User: The target is a putative zinc ribbon domain-containing protein: MEKICQSCGMPMHTTDLMGIDANGYKNEDYCIYCYEEGEFIQDCTMEEMIEHCADFVDEFNKEKTEPITRDQAIALMEAQFPTLKRWR
The starting binder is an antibody Fv: VH: EVQLVESGAEVKKPGSSVKVSCKASGDTFNYYIISWVRQAPGQGLEWMGGILPVAGDDNYAQKFQGRVTITADESTSTAYMELSSLRSEDTAVYYCARRRRRQEGETRSVHALAVWGQGTTVTVSS VL: QSALTQPASVSGSLGQSVTISCTGSSSYISDSNKVSWYQQHPGKAPNLMIYDSTRLSGVSNRFSGSKSGNTASLTISGLQAEDEADYYCSSSLYRSPYVFGGGTKLTVL

A model of the two together, with the target as the first chain:
Amino acid sequence: MEKICQSCGMPMHTTDLMGIDANGYKNEDYCIYCYEEGEFIQDCTMEEMIEHCADFVDEFNKEKTEPITRDQAIALMEAQFPTLKRWR
Amino acid sequence: EVQLVESGAEVKKPGSSVKVSCKASGDTFNYYIISWVRQAPGQGLEWMGGILPVAGDDNYAQKFQGRVTITADESTSTAYMELSSLRSEDTAVYYCARRRRRQEGETRSVHALAVWGQGTTVTVSS
Amino acid sequence: QSALTQPASVSGSLGQSVTISCTGSSSYISDSNKVSWYQQHPGKAPNLMIYDSTRLSGVSNRFSGSKSGNTASLTISGLQAEDEADYYCSSSLYRSPYVFGGGTKLTVL
């Protein structure tokens, strides 16, 4: 089963995308864009993370069969992010 | 200590492309994002894009989308930035930059651009 | 138009203090966002001075960074001639896009 980043919702389809703990081990909960050296890179709110991710909707859409708009991405993340470990 | 060394200055004609290299040494390459930042004469710093070498995951500022391509070669620890369809407004110094590893004595990591290349001057003129 | 607003220039006399402001929306400057300060002398690459409120190694304690609400501030005390440079604030975004302020030219009188 493909893991998703529990901070930004990004799929981590390879271990290369997983974040790195302070000891250099891969973290299966958070991606490399959210988590480095055992710390979150952004000390932001859930709402701030959603806005940050929405700025990357074109990147998010690269592999999508049906591209979505920025507003659609925000709505999806507003539904998803409260279920992620970082934001519970 | 990580260092970034860029390729030499370039003089280009409008409509052509330029490819600048950025060779890293002294620390791990593949897990650190390499950013490209340019500065036109007398102007401020402008982030163009970046790449995570281990994943080949590139992203770009909206202004440059479609004209810039950023790549990385893990085997040579070198990142590249190619800007196409050059115009005189693209005359600038082009920097590569990245964060550095937490240093001894630091209680928190620094997530800013602590390491910069020396800059590559690209001049676009008829 | 920069997403981070800095004054175009500030000046101060030798030995005095100056403060350079950096204002942005809550997407860029908030309690949770980290703001960085870079110094750039003519013909040189930018040099990271401050991350959040932490000075990088080798940076004089005359430099300090602070943040309140949507405004970050760089304060330089005991101005010296070599402090004459351009100063940029910056905030990093998700997946490392960086946003820079427009820059502030500091003149030491």
């Amino acid at each position: 089963m493909e893991k998703i980043c529990q901070s930004c919702g990004m799929p981590m389809h390879t271990t290369d995308l997983m974040g790195i703990d302070a000891n250099g081990y891969k973290n299966e909960d958070y991606c490399i864009y959210c988590y480095e050296e055992g710390e979150f890179i952004q000390d932001c709110t859930m709402e701030e993370m959603i806005e940050h991710c929405a700025d990357f909707v074109d990147e998010f859409n690269k592999e999508k069969t049906e591209p979505i708009t920025r507003d659609q991405a925000i709505a999806l993340m507003e539904a998803q992010f409260p279920t992620l470990k970082r934001w519970r | 200590e990580v260092q970034l060394v860029e390729s030499g200055a370039e003089v280009k004609k409008p409509g052509s492309s330029v490819k600048v290299s950025c060779k890293a040494s002294g620390d791990t390459f593949n897990y650190y994002i390499i950013s490209w930042v340019r500065q036109a004469p007398g102007q401020g710093l402008e982030w163009m894009g970046g790449i995570l070498p281990v994943a080949g995951d590139d992203n770009y500022a909206q202004k440059f989308q479609g004209r810039v391509t950023i790549t990385a070669d893990e085997s040579t620890s070198t990142a590249y930035m190619e800007l196409s369809s050059l115009r005189s407004e693209d005359t600038a110094v082009y920097y590569c930059a990245r964060r550095r590893r937490r240093q001894e004595g630091e209680t928190r990591s620094v997530h800013a651009l602590a390491v910069w290349g020396q800059g590559t001057t690209v001049t676009v003129s008829s | 138009q920069s997403a981070l607003t800095q004054p175009a220039s500030v000046s101060g006399s030798l030995g005095q203090s100056v403060t350079i402001s950096c204002t942005g929306s809550s997407s860029y400057i908030s309690d949770s966002n980290k703001v960085s300060w870079y110094q750039q002398h003519p013909g040189k690459a930018p040099n990271l001075m401050i991350y959040d409120s932490t000075r990088l190694s080798g940076v004089s304690n005359r430099f300090s960074g602070s943040k309140s609400g949507n405004t970050a501030s760089l304060t330089i005390s005991g101005l010296q001639a070599e402090d004459e440079a351009d100063y940029y604030c910056s905030s990093s975004l998700y997946r490392s896009p960086y946003v820079f302020g427009g820059g502030t030219k500091l003149t030491v009188l």
Where do they meet?

Reply: On a largely acidic surface with a hydrophobic patch. The heavy chain covers target Ile32, Tyr33, Glu36, Glu37 and Glu39, while the light chain reaches Asp43, Glu48 and the patch around Met49 and Phe56. Numbering runs sequentially along each chain, without an antibody scheme. All structures and binding outcomes here are predicted, not measured.

User: What does light Y94L do?

Reply: The design underperforms the start in silico by a wide margin. In CDR-L3, Tyr94 nestles against target Cys8, Met49, His52, Cys53 and Phe56. With leucine, the complex cannot be modelled reliably. A smaller aliphatic group probably cannot cover this patch as the ring does.

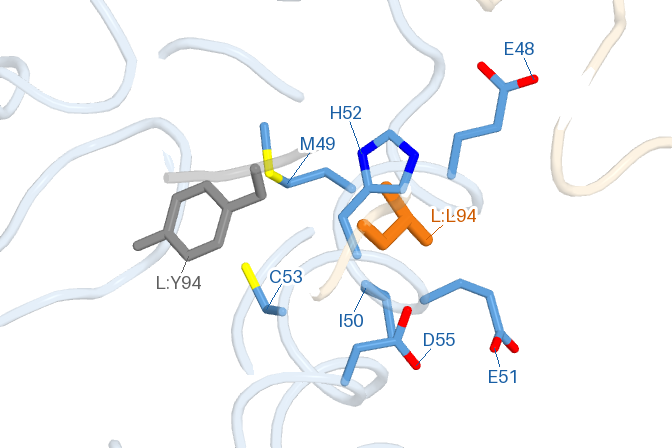
Light Y94L, overlaid on the earlier pose, with the old side chain gray, the new one orange, and target residues including Met49 and His52 blue. Throughout, dashed lines are the polar contacts of just the one model drawn; the text goes by what most predictions agree on, which may be fewer bonds.

User: And heavy R102Y?

Reply: Computed binding goes down, so the start remains the running best. Arg102 in CDR-H3 forms a salt bridge with target Glu39 and a backbone hydrogen bond to Glu37. The variant's placement is uncertain, but losing the positive charge is a plausible cost.

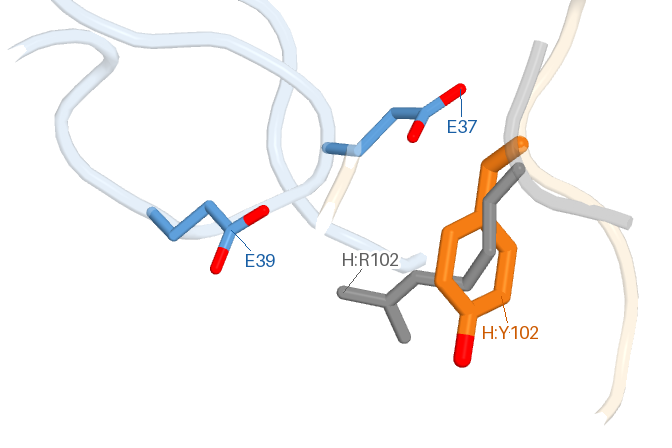
Heavy R102Y beside target Glu37 and Glu39.

User: How does heavy Y31R fare?

Reply: It is expected to be a much stronger binder and becomes the running best. Tyr31 in CDR-H1 hydrogen-bonds to target Lys26 and rests on Ile32. Arginine keeps the Ile32 contact, adds Ile20, and hydrogen-bonds to the backbone of Asp16 and Met18. Its several donors suit backbone carbonyls, which seems to outweigh both the nearby positive Lys26 and heavy Ile33 losing contact with target Tyr33.

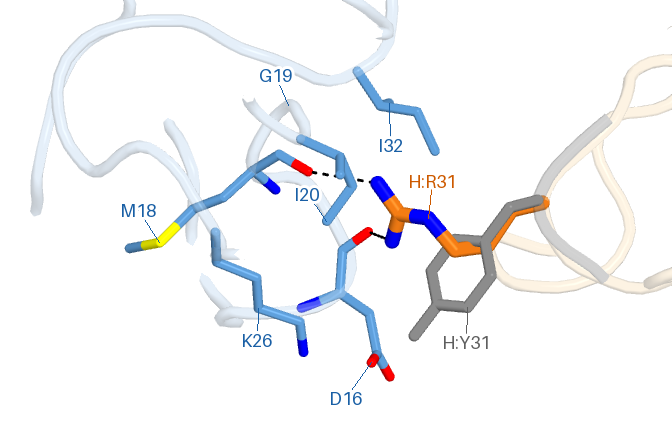
Heavy Y31R among target Asp16, Met18, Ile20, Lys26 and Ile32.

User: What about heavy D57T + light K34H + light Y51N?

Reply: The predicted effect is strongly negative. In the running best, heavy Asp57 hydrogen-bonds to target Tyr33, light Lys34 pairs with Asp43, and light framework Tyr51 grazes Ile41. No dependable pose emerges. Two polar links are at risk, but their contributions cannot be separated.

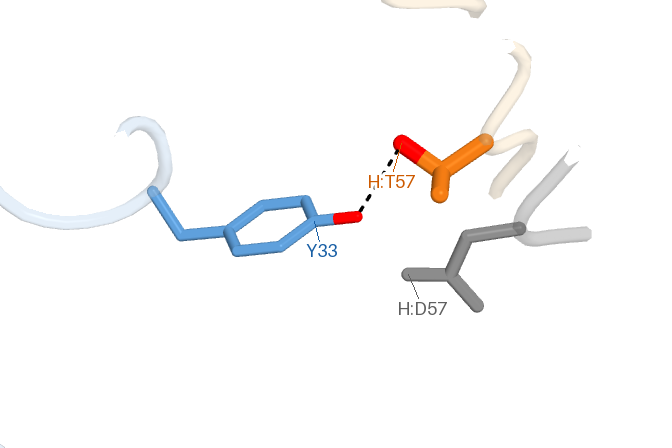
Heavy D57T next to target Tyr33.

User: What happens with light K34L?

Reply: Computed binding drops sharply. This CDR-L1 position gives up its salt bridge to target Asp43, and leucine finds no lasting contact. A nonpolar group presumably offers the carboxylate little.

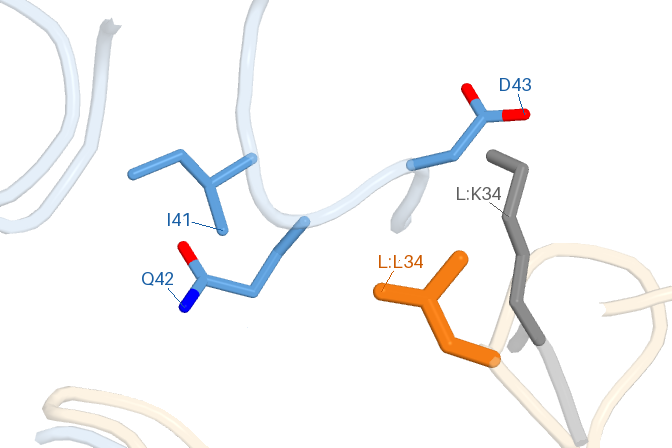
Light K34L with target Ile41, Gln42 and Asp43.

User: And heavy R31L?

Reply: It greatly underperforms the running best in silico, and its binding position is unresolved. Leucine's side chain cannot donate arginine's hydrogen bonds to the target backbone at Asp16 and Met18, suggesting that hydrophobicity near Ile20 and Ile32 is not enough.

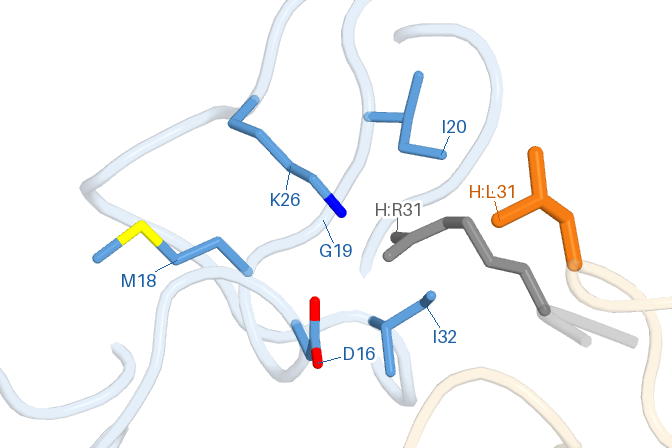
Heavy R31L near target Asp16, Met18, Ile20 and Ile32.

User: How about light K34Q?

Reply: This design is expected to be a weaker binder. Glutamine only brushes target Ile41 and Asp43, without lysine's salt bridge. The setback is smaller than with leucine, so polarity may partly stand in for charge.

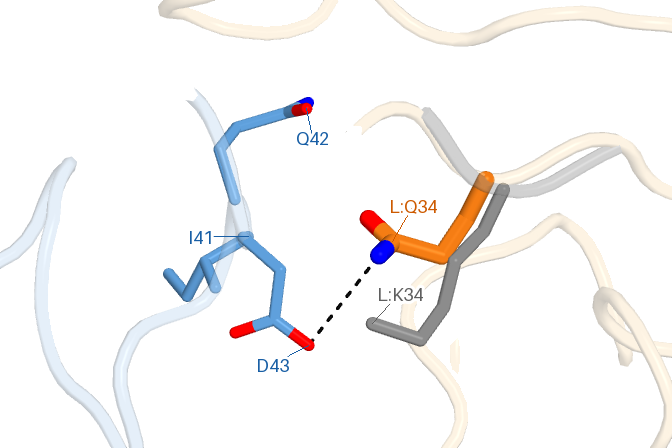
Light K34Q beside target Ile41, Gln42 and Asp43.

User: What comes of heavy I33L + heavy R99T + light Y94H?

Reply: Computed binding goes far down. Heavy Ile33 has no consistent contact to lose, but heavy Arg99 in CDR-H3 pairs with target Glu37, and light Tyr94 spans the hydrophobic patch, now including Tyr33. Removing a charge and shrinking the ring could both hurt, though there is no trustworthy structure to confirm it.

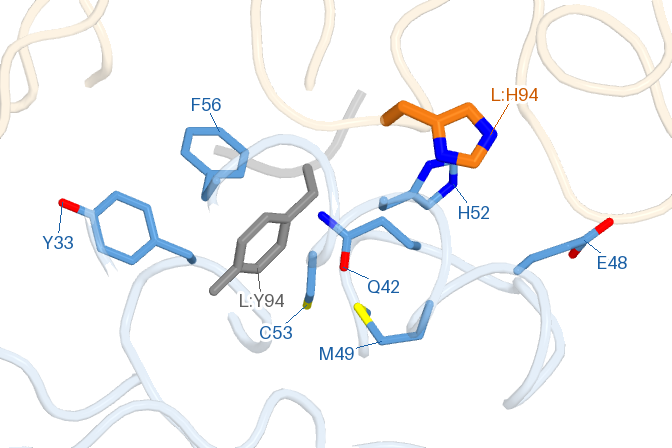
Light Y94H, overlaid on the earlier pose, among target Tyr33, Met49, His52 and Phe56.

User: And heavy A55W + heavy R108N + light S32R?

Reply: The predicted effect is large and negative, with no reliable pose. Beforehand, heavy Ala55 skims target Leu17 and Tyr33, heavy Arg108 skims Glu39 and Asp43, and light Ser32 sits against Cys44 while hydrogen-bonding to Glu48. Replacing two small residues with bulky ones may crowd the interface.

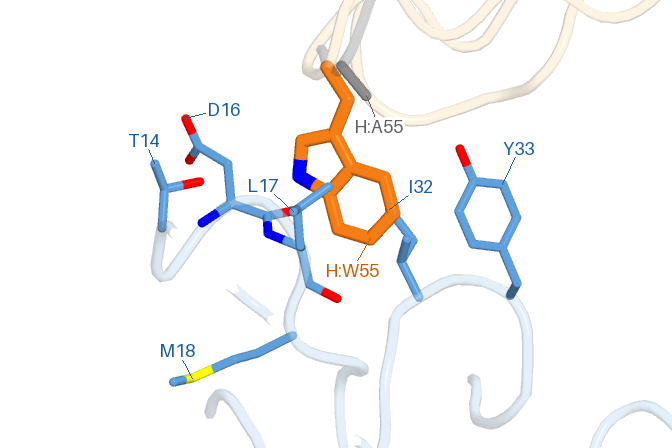
Heavy A55W, overlaid on the earlier pose, near target Asp16, Leu17 and Tyr33.

User: What does heavy Y32T do?

Reply: It underperforms in silico. Tyr32 in CDR-H1 has only a glancing contact with target Glu37, and threonine holds none. The contacts do not explain the loss well, though the ring might support the loop carrying heavy Arg31.

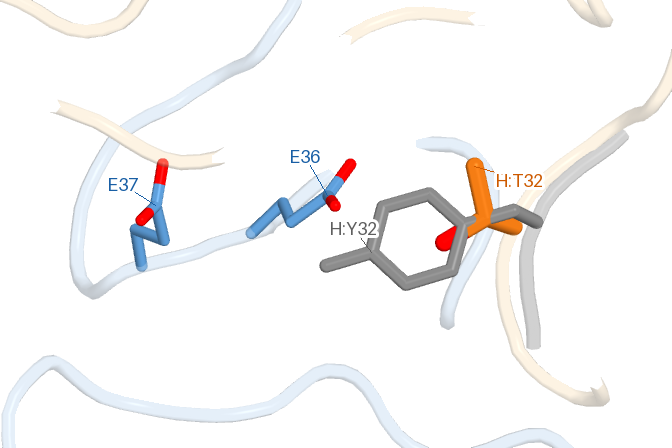
Heavy Y32T with target Glu36 and Glu37.

User: What about light Y94H alone?

Reply: It is expected to be a much weaker binder. Histidine still meets target Cys8, Tyr33, Met49 and His52, adding Cys34 and a backbone hydrogen bond to His52. However, it loses Cys53 and Phe56, and neighbouring light Arg95 loses its salt bridge to Glu59. As with leucine, the patch appears to need tyrosine's larger ring.

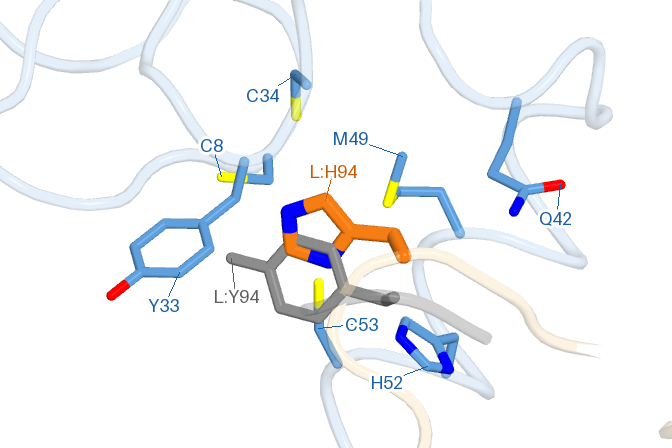
Light Y94H among target Cys8, Tyr33, Cys34, Met49 and His52.

User: How does heavy R99Y + heavy R102K + light S30N compare?

Reply: Computed binding falls steeply, and the arrangement of the complex is unclear. The substitutions alter heavy Arg99's pairing with target Glu37, heavy Arg102's with Glu39, and light Ser30's hydrogen bond to Glu48. Lysine preserves a charge while tyrosine removes one, but none can be blamed individually.

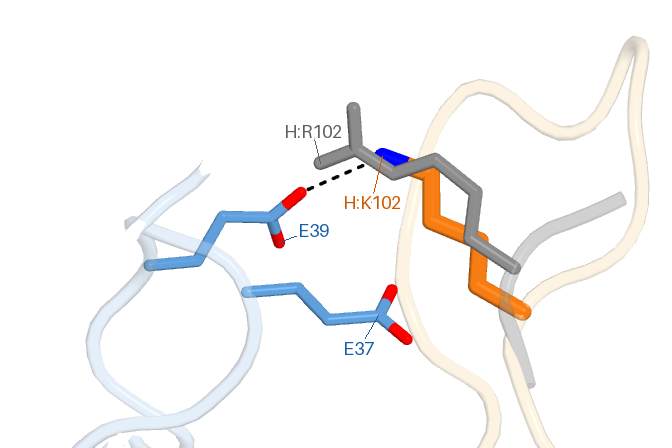
Heavy R102K beside target Glu37 and Glu39.

User: And heavy A55W + heavy N59L + heavy R99Y?

Reply: The design badly underperforms in silico, so the running best still carries only heavy Y31R. In CDR-H2, Ala55 lies at the edge of target Leu17 and Tyr33, and Asn59 leans on Phe56. Added bulk or the loss of heavy Arg99's bridge to Glu37 could be responsible, but the variant cannot be placed with confidence.

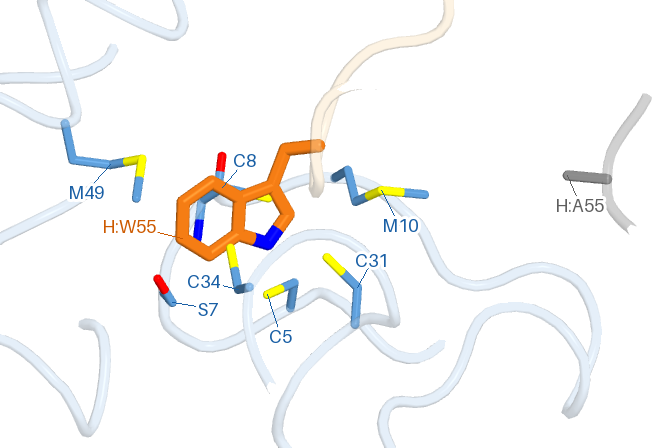
Heavy A55W, overlaid on the earlier pose, with target Cys5, Cys8, Cys31 and Cys34.

User: What about heavy I34T + heavy R99K + light L93R?

Reply: Computed binding goes up, and all three join the running best. Light Leu93 in CDR-L3 hardly reaches target His52, whereas arginine lies against it and pairs with Asp55, despite nearby Arg70. Heavy Lys99 bridges to Glu36 in place of Glu37, heavy position 34 makes no steady contact either way, and light Tyr94 gains target Cys34. The added salt bridge is a plausible cause, but no design isolates it.

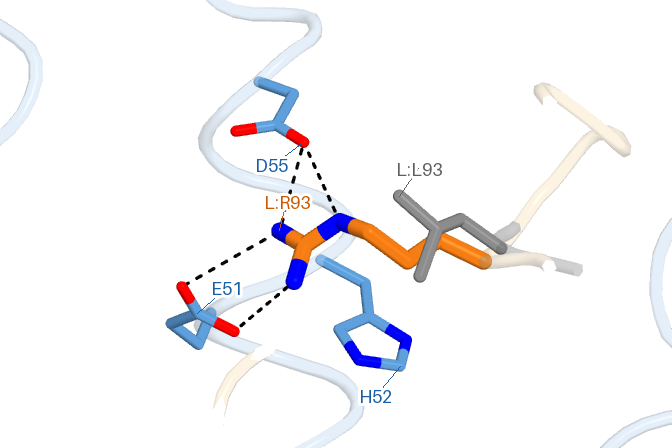
Light L93R with target Glu51, His52 and Asp55.

User: What does light S27R do?

Reply: The predicted effect is positive, and the substitution is carried forward. Ser27 in CDR-L1 just grazes target His52, while arginine forms salt bridges with Glu51 and Asp55. Reaching these acids on the helix apparently outweighs repulsion from target Arg70. Light Tyr94 also gains a backbone hydrogen bond to His52 and loses its Cys34 contact.

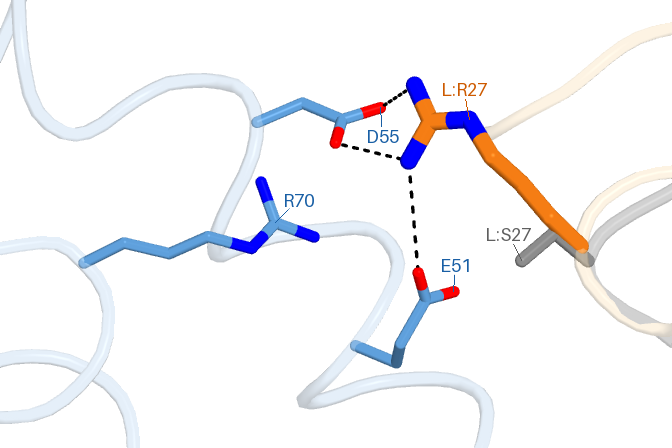
Light S27R near target Glu51, Asp55 and Arg70.

User: And heavy N59H?

Reply: Computed binding is about unchanged, so the running best stands. By now Asn59 only skims target Phe56, and histidine makes no persistent contact, so little seems to be at stake.

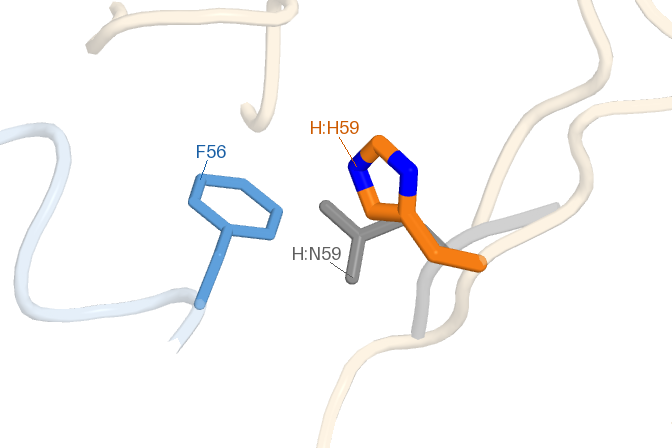
Heavy N59H beside target Phe56.

User: How about heavy R108K?

Reply: The predicted effect is roughly neutral, and arginine stays. This CDR-H3 residue lightly touches target Glu39 and Asp43, and lysine brushes only Glu39. A swap that keeps the charge at the periphery is apparently tolerated.

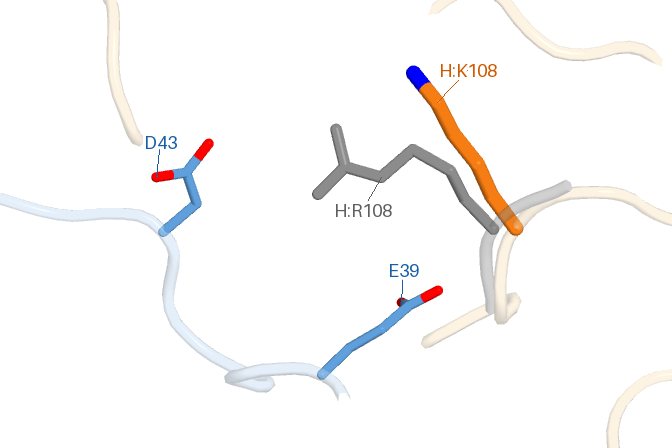
Heavy R108K with target Glu39 and Asp43.

User: Which design ranks highest overall?

Reply: The one with heavy Y31R + I34T + R99K and light S27R + L93R. It is expected to be a much stronger binder than the start, and its interface is confidently modelled: VH: EVQLVESGAEVKKPGSSVKVSCKASGDTFNRYITSWVRQAPGQGLEWMGGILPVAGDDNYAQKFQGRVTITADESTSTAYMELSSLRSEDTAVYYCARKRRRQEGETRSVHALAVWGQGTTVTVSS VL: QSALTQPASVSGSLGQSVTISCTGSSRYISDSNKVSWYQQHPGKAPNLMIYDSTRLSGVSNRFSGSKSGNTASLTISGLQAEDEADYYCSSSRYRSPYVFGGGTKLTVL

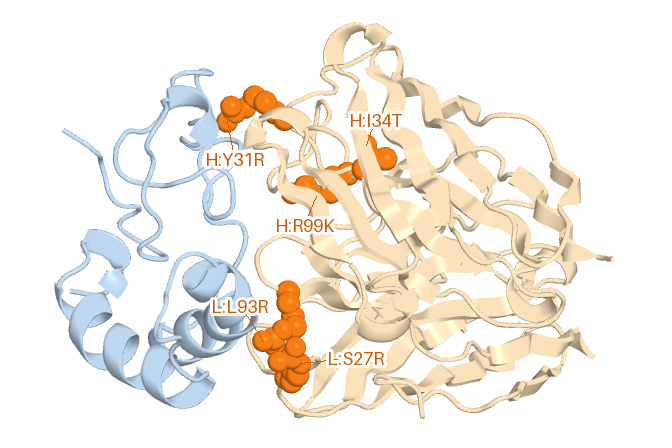
The whole final complex, with the target pale blue, the binder pale orange and side chains that differ from the start as orange spheres.

User: What does this target want from a binder?

Reply: The predictions favor an aromatic anchor surrounded by positive charges. Light Tyr94 covers the patch around target Met49 and Phe56, and heavy Arg31 supplies hydrogen bonds to the backbone at Asp16 and Met18. Long basic side chains meet the target's acids: heavy Lys99 at Glu36, heavy Arg102 at Glu39, light Arg27 and Arg93 at Glu51 and Asp55, and light Arg95 at Glu59. Light Ser30 and Ser32 offer small polar groups to Glu48, while heavy Leu52 and Asp57 contact Tyr33, though none of these four is varied alone.

The predictions disfavor shrinking light Tyr94 or heavy Tyr32, and removing the charge from heavy Arg31, heavy Arg102 or light Lys34, although that lysine's bridge to Asp43 is not among the final contacts. Bulk at heavy position 55 and neutral residues at heavy position 99 also look unfavorable, but that evidence comes only from combined substitutions.